# Mutating a nanobody against the hydrogenase maturation factor HypA

An aspartate in a loop of HypA, a protein that helps deliver nickel to hydrogenases, stood out in a largely hydrophobic binding site. A nanobody against this site was mutated stepwise, each mutant being made from the best design so far, called the working design. All structures and binding outcomes were computed rather than measured.

Target sequence: MHELSIVASLFEILEAKARENQATKIVGVRLRVGKLAGVVPEFLQTAFDSYKQDTIAAEARLEIEEVPLKMRCRKCAAEIEKEDFVLVCPSCGSTDLELLEGMELLLDKIDLEV

Starting nanobody: QVQLVESGGGLVQAGGSLRLSCAASGRTSSILAMGWFRQAQGKEREFVATISWSRGSTYYTNSVKGRFTISRDDATNTVYLQMNSLKPEDTAIYYCAAAVLTGGGLTEPGTPKTYWGQGTQVTVSS

The two are predicted to dock like this:
Amino acid sequence: MHELSIVASLFEILEAKARENQATKIVGVRLRVGKLAGVVPEFLQTAFDSYKQDTIAAEARLEIEEVPLKMRCRKCAAEIEKEDFVLVCPSCGSTDLELLEGMELLLDKIDLEV
Amino acid sequence: QVQLVESGGGLVQAGGSLRLSCAASGRTSSILAMGWFRQAQGKEREFVATISWSRGSTYYTNSVKGRFTISRDDATNTVYLQMNSLKPEDTAIYYCAAAVLTGGGLTEPGTPKTYWGQGTQVTVSS
């Protein structure tokens, strides 16, 4: 359900870009999907493959780049690589953390034929 | 955006138990983690326990390991802290915290933001 809604939004963008460039075919799409984006890449792929049928993207390949979670403590400068989000620095106990990567759900690249 | 409401604090004798609750309301669809912090009189706020929302991973400060248990209810966006074997040094205001991913979409990433509750007093008498 969530992944289908994302793909529907994606196709609105893809079709607009195809029209703007007078493309006859969409051949590739690349997404960057972070660990924290709340989506399952497998479901996203399945939704894309279903939705593309009978569109100018019917032969398009979806590439999903999975982006790992990276955090850094602003107080002690430790880099934190965990599988889950942390509220505190495991090294110094500070709550002053920055999230470097892992929140992405981004359309990175579109390959068109004009 | 997100409101946190703590409950369950009070006065208890040393060796006793309390259970704290924190309910998150508002725009809660992208909670990343929730947790508990405490601040004793004249001290800085310190970490107590956290639980991640995706995998349920838990972390505790050393002084509460084996005595406190954090848990969650995804259906109600509520986190709990079961506090057993309470000691006078556990006396503090206990704050709930939630990290929430806000904004974002296919053309820009989201931003994490931490929300805090107003706190609930826990007092452990000897």

Numbering runs sequentially along each chain, not by an antibody scheme. Initially, the binder's CDR2 serines hydrogen-bonded to target D84, its CDR1 and framework covered target F85, L87 and V88, and its CDR3 reached a target helix and strand.

## L to P at position 101, T to V at position 107

Binder L101 rested on target M103, and binder T107 grazed target L106. The predicted effect of these mutations on binding was negligible, and neither was kept. Proline and valine retained the same partners, suggesting that neither contact depended on the original side chain.

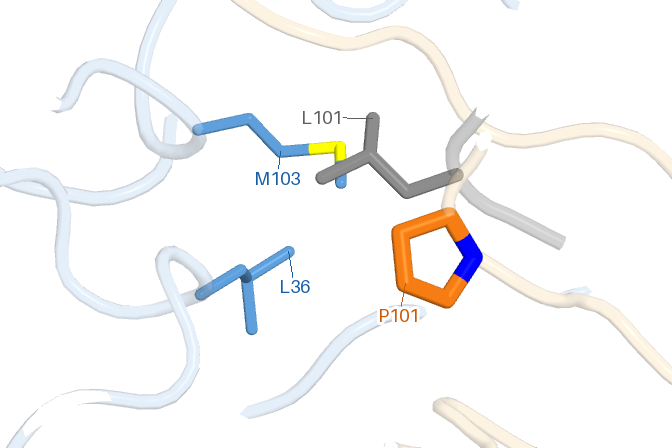
L to P at position 101 near target L36 and M103, with the old side chain gray, the new one orange and target residues blue. Each close-up shows one of several predicted models, with close polar atoms joined by dashes; the text follows the consensus of the predictions, so the two can differ.

## G to E at position 110, P to S at position 112

Binder G110 brushed target M103, while binder P112 lay against target L99. Under these mutations, predicted affinity went down, and both were dropped. The glutamate met target M103 and E104, but the serine made only faint contact. Losing the proline's nonpolar ring may have contributed.

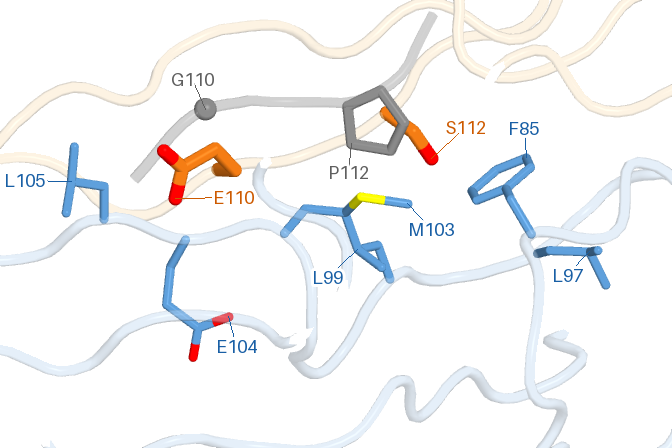
G to E at position 110 and P to S at position 112, near target L99, M103 and E104.

## G to F at position 35

Binder G35 lay just within reach of target L87. Next to the working design, this mutant was predicted to bind far worse and was discarded. No reliable complex emerged, possibly because a phenyl ring could not fit there.

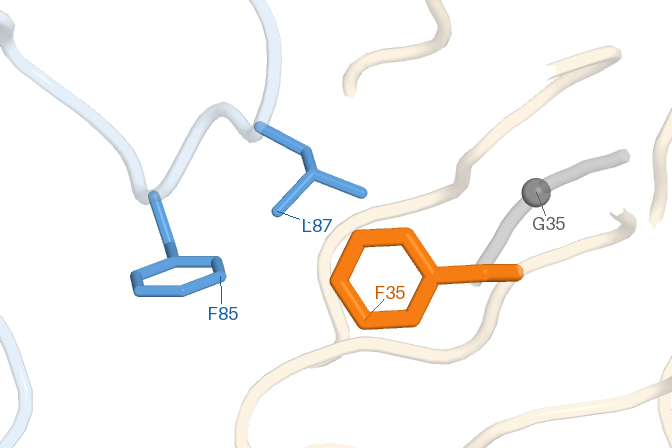
G to F at position 35, near target F85 and L87.

## L to R at position 101

Binder L101, in CDR3, leaned on target M103. The predicted effect of arginine on binding was favorable, and this mutant became the working design. R101 kept that contact, reached target A37 and hydrogen-bonded to the backbone of target L36. Its long stem probably preserved the packing while its tip supplied a donor that leucine and proline lack.

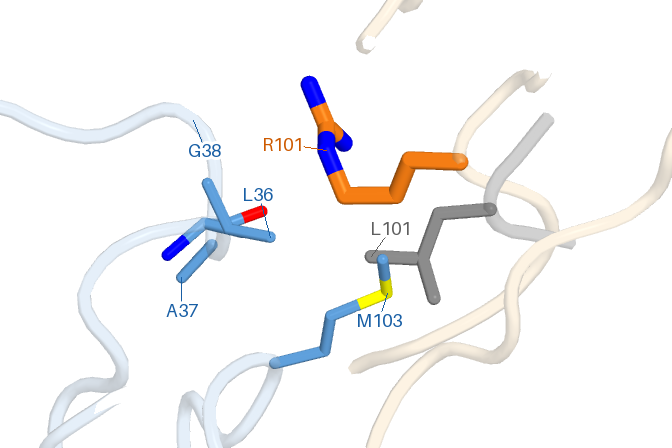
L to R at position 101, near target L36, A37 and M103.

## L to Q at position 106

Binder L106 nestled among target S9, L10, I13 and L105, pairing its backbone with target L105 and L107. With glutamine, predicted affinity fell sharply, so leucine stayed. The packing and backbone bonds were lost, suggesting that a polar amide could not anchor CDR3 in this hydrophobic pocket.

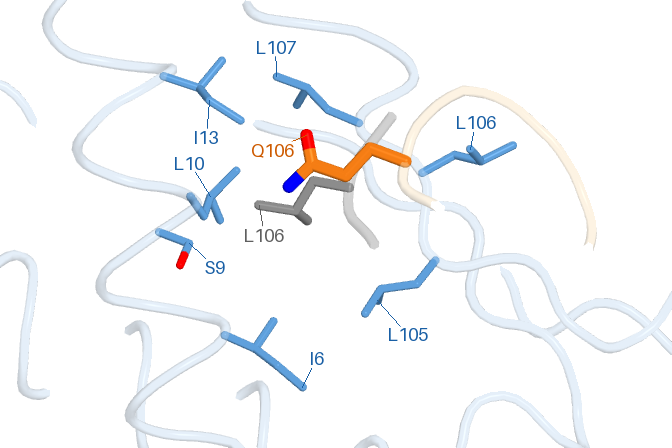
L to Q at position 106, near target L10, I13 and L105.

## A to Y at position 33

Binder A33, in CDR1, lightly touched target F85 and L87. The mutant was predicted to bind far worse than the working design and was rejected. Tyrosine packed against both, but binder L32 lost target F85 and binder F37 lost target V88. The ring may have wedged its neighbors away.

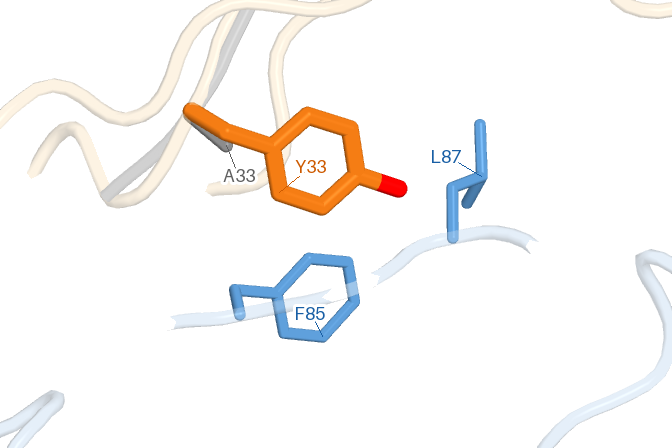
A to Y at position 33 near target F85 and L87, with the old binder overlaid on the new pose.

## Y to W at position 59, L to T at position 106, G to E at position 110

Binder Y59 grazed target K82, binder L106 occupied the pocket, and binder G110 shared a backbone hydrogen bond with target M103. The predicted effect on binding was unfavorable, and nothing was kept. The pose shifted, with tryptophan meeting target V86 and the glutamate's backbone bonding to target L99. Threonine found no stable partner, perhaps being too short and polar for the pocket.

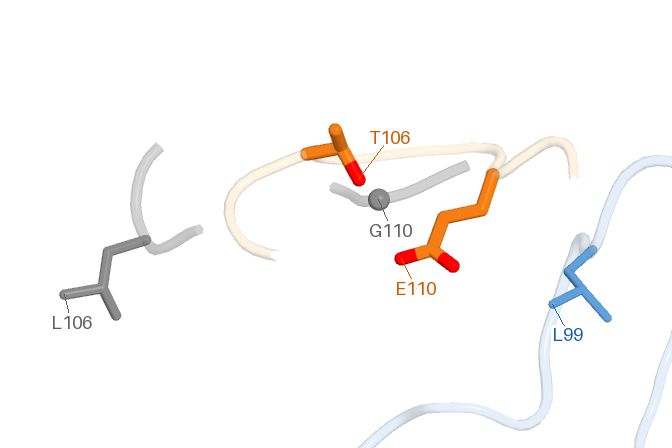
L to T at position 106 and G to E at position 110 near target L99, with the old binder overlaid on the new pose.

## L to Y at position 32, S to D at position 54, R to L at position 101

Binder L32 contacted target L36, F85 and M103, while binder S54 and R101 hydrogen-bonded to target D84 and L36, respectively. Predicted affinity dropped steeply, and the mutant was discarded. Both hydrogen bonds vanished, and the aspartate formed a salt bridge with target K35 but sat near target D84. Charge repulsion may have compounded the loss of arginine.

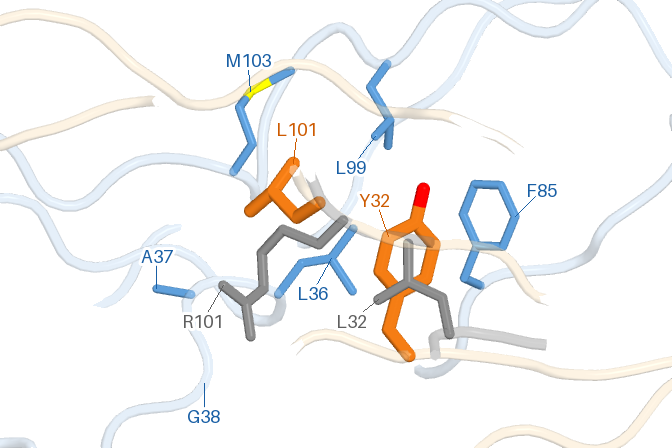
R to L at position 101 and L to Y at position 32, near target L36, F85 and M103.

## G to D at position 35, P to K at position 109, G to D at position 110

Binder G35 bordered target L87, binder P109 rested on target E104 and L106, and binder G110 bonded to target M103. Predicted binding was far worse than for the working design, which stood. No dependable pose was available to explain this, although burying a charge beside target L87 would probably be costly.

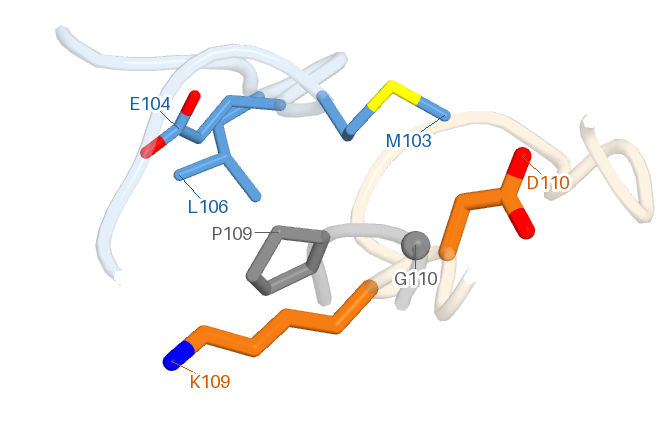
P to K at position 109 and G to D at position 110, with target M103, E104 and L106.

## A to W at position 97, P to S at position 109

Binder A97 skimmed target L87, and binder P109 covered target E104 and L106. The predicted effect on binding was strongly unfavorable, and both mutations were dropped. Tryptophan pressed on target L87, but binder F37 lost target V88 and the serine held only target E104. Crowding or a loosened CDR3 could have been responsible.

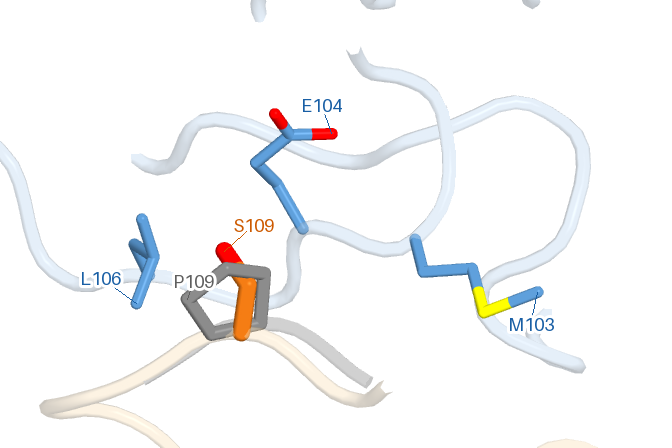
P to S at position 109, near target E104 and L106.

## L to W at position 106, G to A at position 110

Binder L106 sat between the target's helix and strand, and binder G110 bonded to the backbone of target M103. Under these mutations, predicted affinity went up, and both entered the working design. W106 extended its packing to target I6, L31, L106 and L107 and hydrogen-bonded to target S9, while alanine kept the backbone bond. A better-filled pocket was a plausible cause, although neither mutation was tested alone.

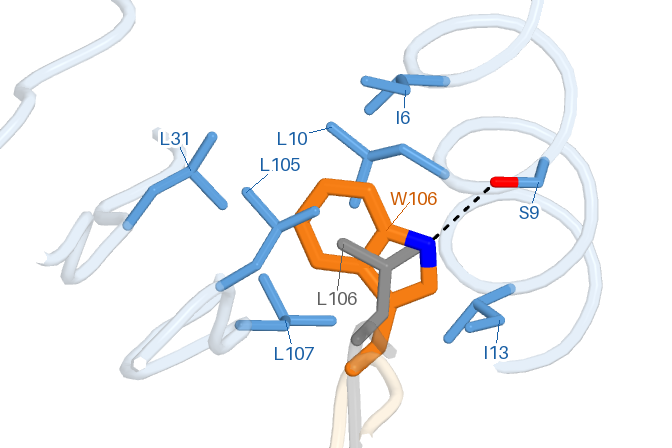
L to W at position 106, near target I6, S9, L10, I13 and L31.

## G to S at position 35, G to A at position 56, S to A at position 57

Binder G35 grazed target L87, while binder G56 and S57 brushed target D84. Next to the working design, the mutant was predicted to bind worse and was set aside. The new side chains gained no contacts, and binder F37 and T50 lost target V88, although binder Y59 gained it. Even serine may have been too large at position 35.

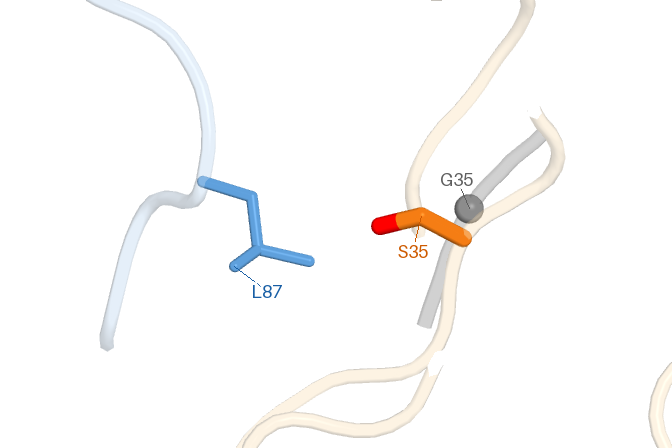
G to S at position 35, near target L87.

## S to I at position 52

Binder S52 packed against and hydrogen-bonded to target D84. The predicted effect on binding was unfavorable, so serine stayed. Isoleucine kept only the packing, and binder R55 traded its backbone bond to target D84 for a salt bridge. The branched side chain probably disturbed the fit of CDR2 around the aspartate.

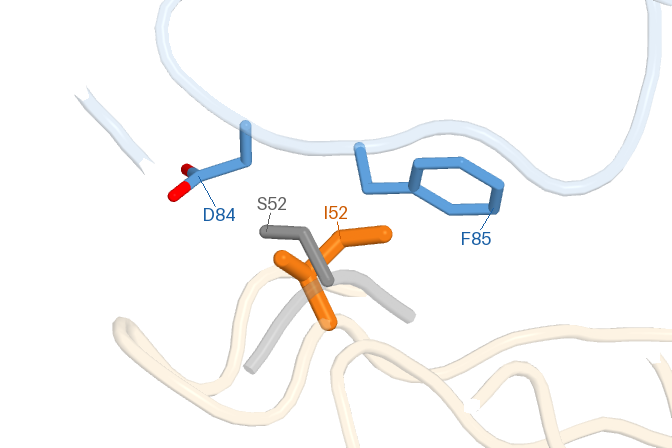
S to I at position 52, near target D84 and F85.

## G to M at position 105, P to Y at position 109

Binder G105 skimmed target L105 and L106, and binder P109 lay on target E104. Predicted affinity declined, and neither mutation was retained. Methionine met target L105 and tyrosine met target L106, but binder A110 lost its backbone bond to target M103. The added bulk may have displaced this stretch of CDR3.

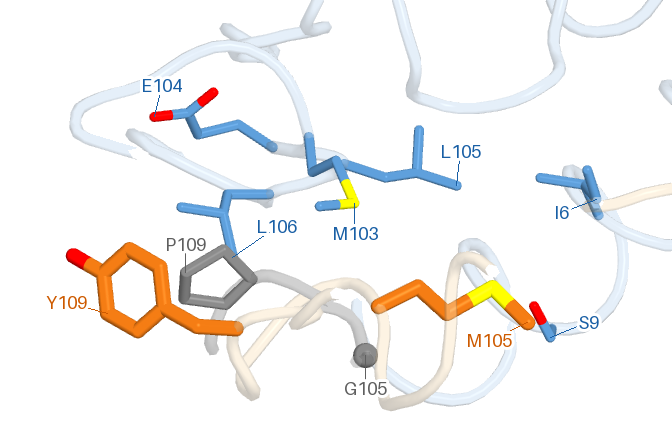
P to Y at position 109 and G to M at position 105, near target E104, L105 and L106.

## L to Y at position 32, P to G at position 112

Binder L32 contacted target L36, F85 and M103, and binder P112 contacted target F85, L99 and M103. The mutant was predicted to bind far worse than the working design and was rejected. Tyrosine kept the leucine's partners, whereas glycine merely brushed target M103. Lost proline packing and rigidity could explain this, though tyrosine may have contributed.

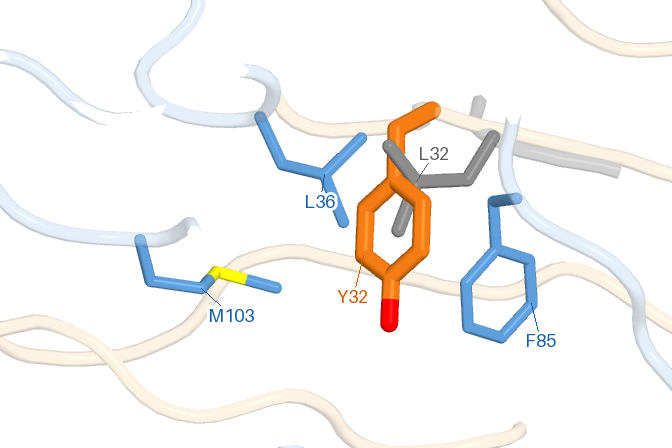
L to Y at position 32, near target L36, F85 and M103.

## S to G at position 52, T to R at position 107, T to S at position 111

Binder S52 hydrogen-bonded to target D84, while binder T107 and T111 grazed target L106 and M103, respectively. The predicted effect on binding was favorable, and all three mutations joined the working design. The backbones of binder S54 and G56 now bonded to target D84, and arginine reached target I13, although some side-chain hydrogen bonds disappeared. Glycine may have let CDR2 close around the aspartate, but its contribution was not isolated.

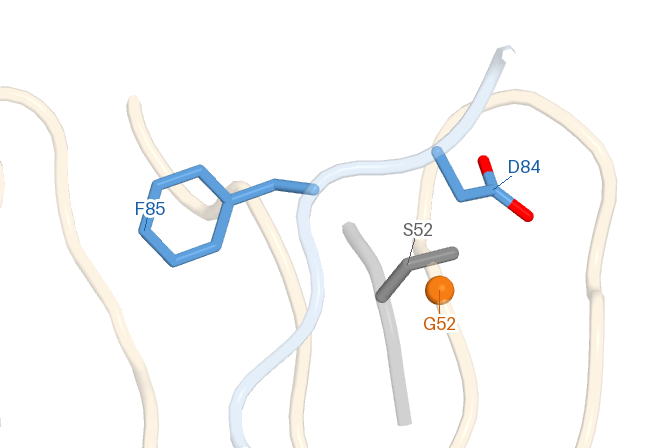
S to G at position 52, near target D84 and F85.

## G to N at position 52, S to Y at position 111

Binder G52 lightly touched target D84 and F85, as binder S111 did target M103. Under these mutations, predicted affinity went down, and both were dropped. Asparagine pressed on target D84, and binder S54 lost its backbone bond there, again suggesting little room at position 52. Tyrosine remained peripheral.

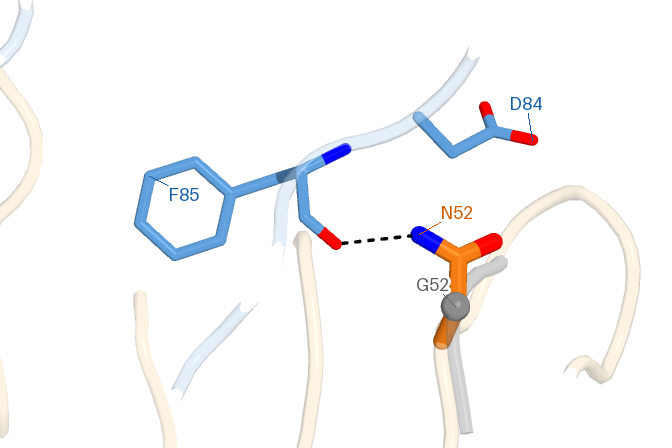
G to N at position 52, near target D84 and F85.

## S to A at position 54, R to K at position 55, S to P at position 111

Binder S54 and R55 made backbone bonds to target D84, the arginine also touching target E83, while binder S111 brushed target M103. Predicted binding was worse than for the working design, which stood. The CDR2 contacts survived, but binder R107 and A110 lost their packing on target I13 and M103, respectively. Proline may have distorted CDR3.

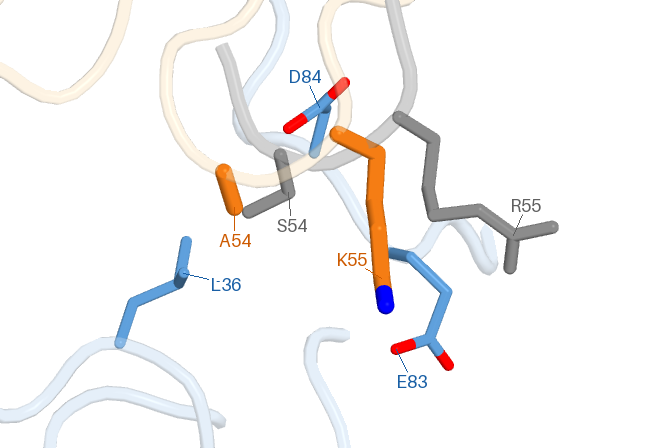
R to K at position 55 and S to A at position 54, near target E83 and D84.

## G to W at position 56, R to A at position 107

Binder G56 made a backbone bond to target D84, and binder R107 leaned on target I13. The predicted effect on binding was essentially null, and the working design was unchanged. Tryptophan kept the backbone bond, while alanine made no lasting contact, suggesting that the arginine's packing was dispensable unless the two effects cancelled.

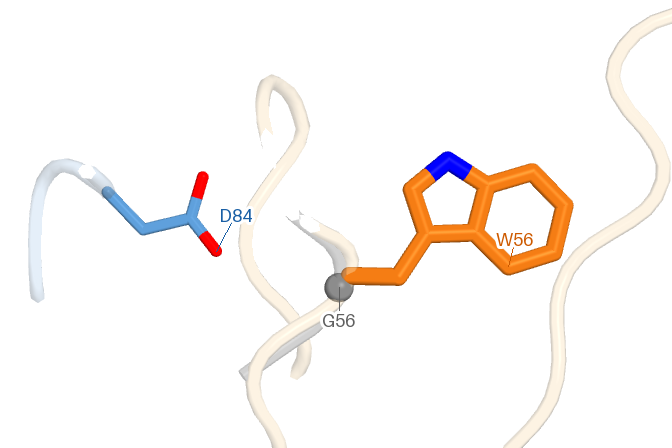
G to W at position 56, near target D84.

## The final design and what the predictions favored

The best design carried S to G at position 52, L to R at 101, L to W at 106, T to R at 107, G to A at 110 and T to S at 111. It was predicted to bind far better than the starting nanobody, with a confidently modelled interface.

Final nanobody: QVQLVESGGGLVQAGGSLRLSCAASGRTSSILAMGWFRQAQGKEREFVATIGWSRGSTYYTNSVKGRFTISRDDATNTVYLQMNSLKPEDTAIYYCAAAVRTGGGWREPASPKTYWGQGTQVTVSS

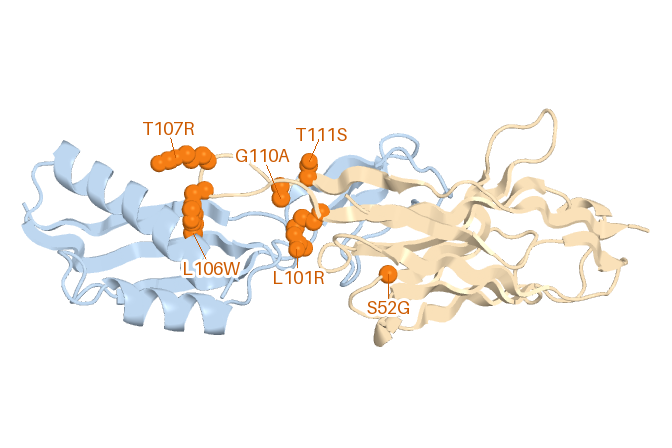
The whole final complex, with the target pale blue, the binder pale orange and mutated side chains as orange spheres.

The predictions favored a large hydrophobic residue at binder position 106, with tryptophan filling the pocket lined by target I6, L10, I13, L31 and L105. They also favored arginine at binder position 101, reaching the backbone of target L36, and a CDR2 with glycine at 52 that offered backbone hydrogen bonds to target D84. Nonpolar binder residues L32, A33, F37, F47, A99 and P112 covered target F85, L87, V88 and M103.

The predictions disfavored glutamine or threonine at binder position 106 and added bulk at 33, 35 or 52. Every mutant that replaced binder P109 or P112 also fared worse, though always alongside other mutations. New contacts often failed to help when established ones were lost.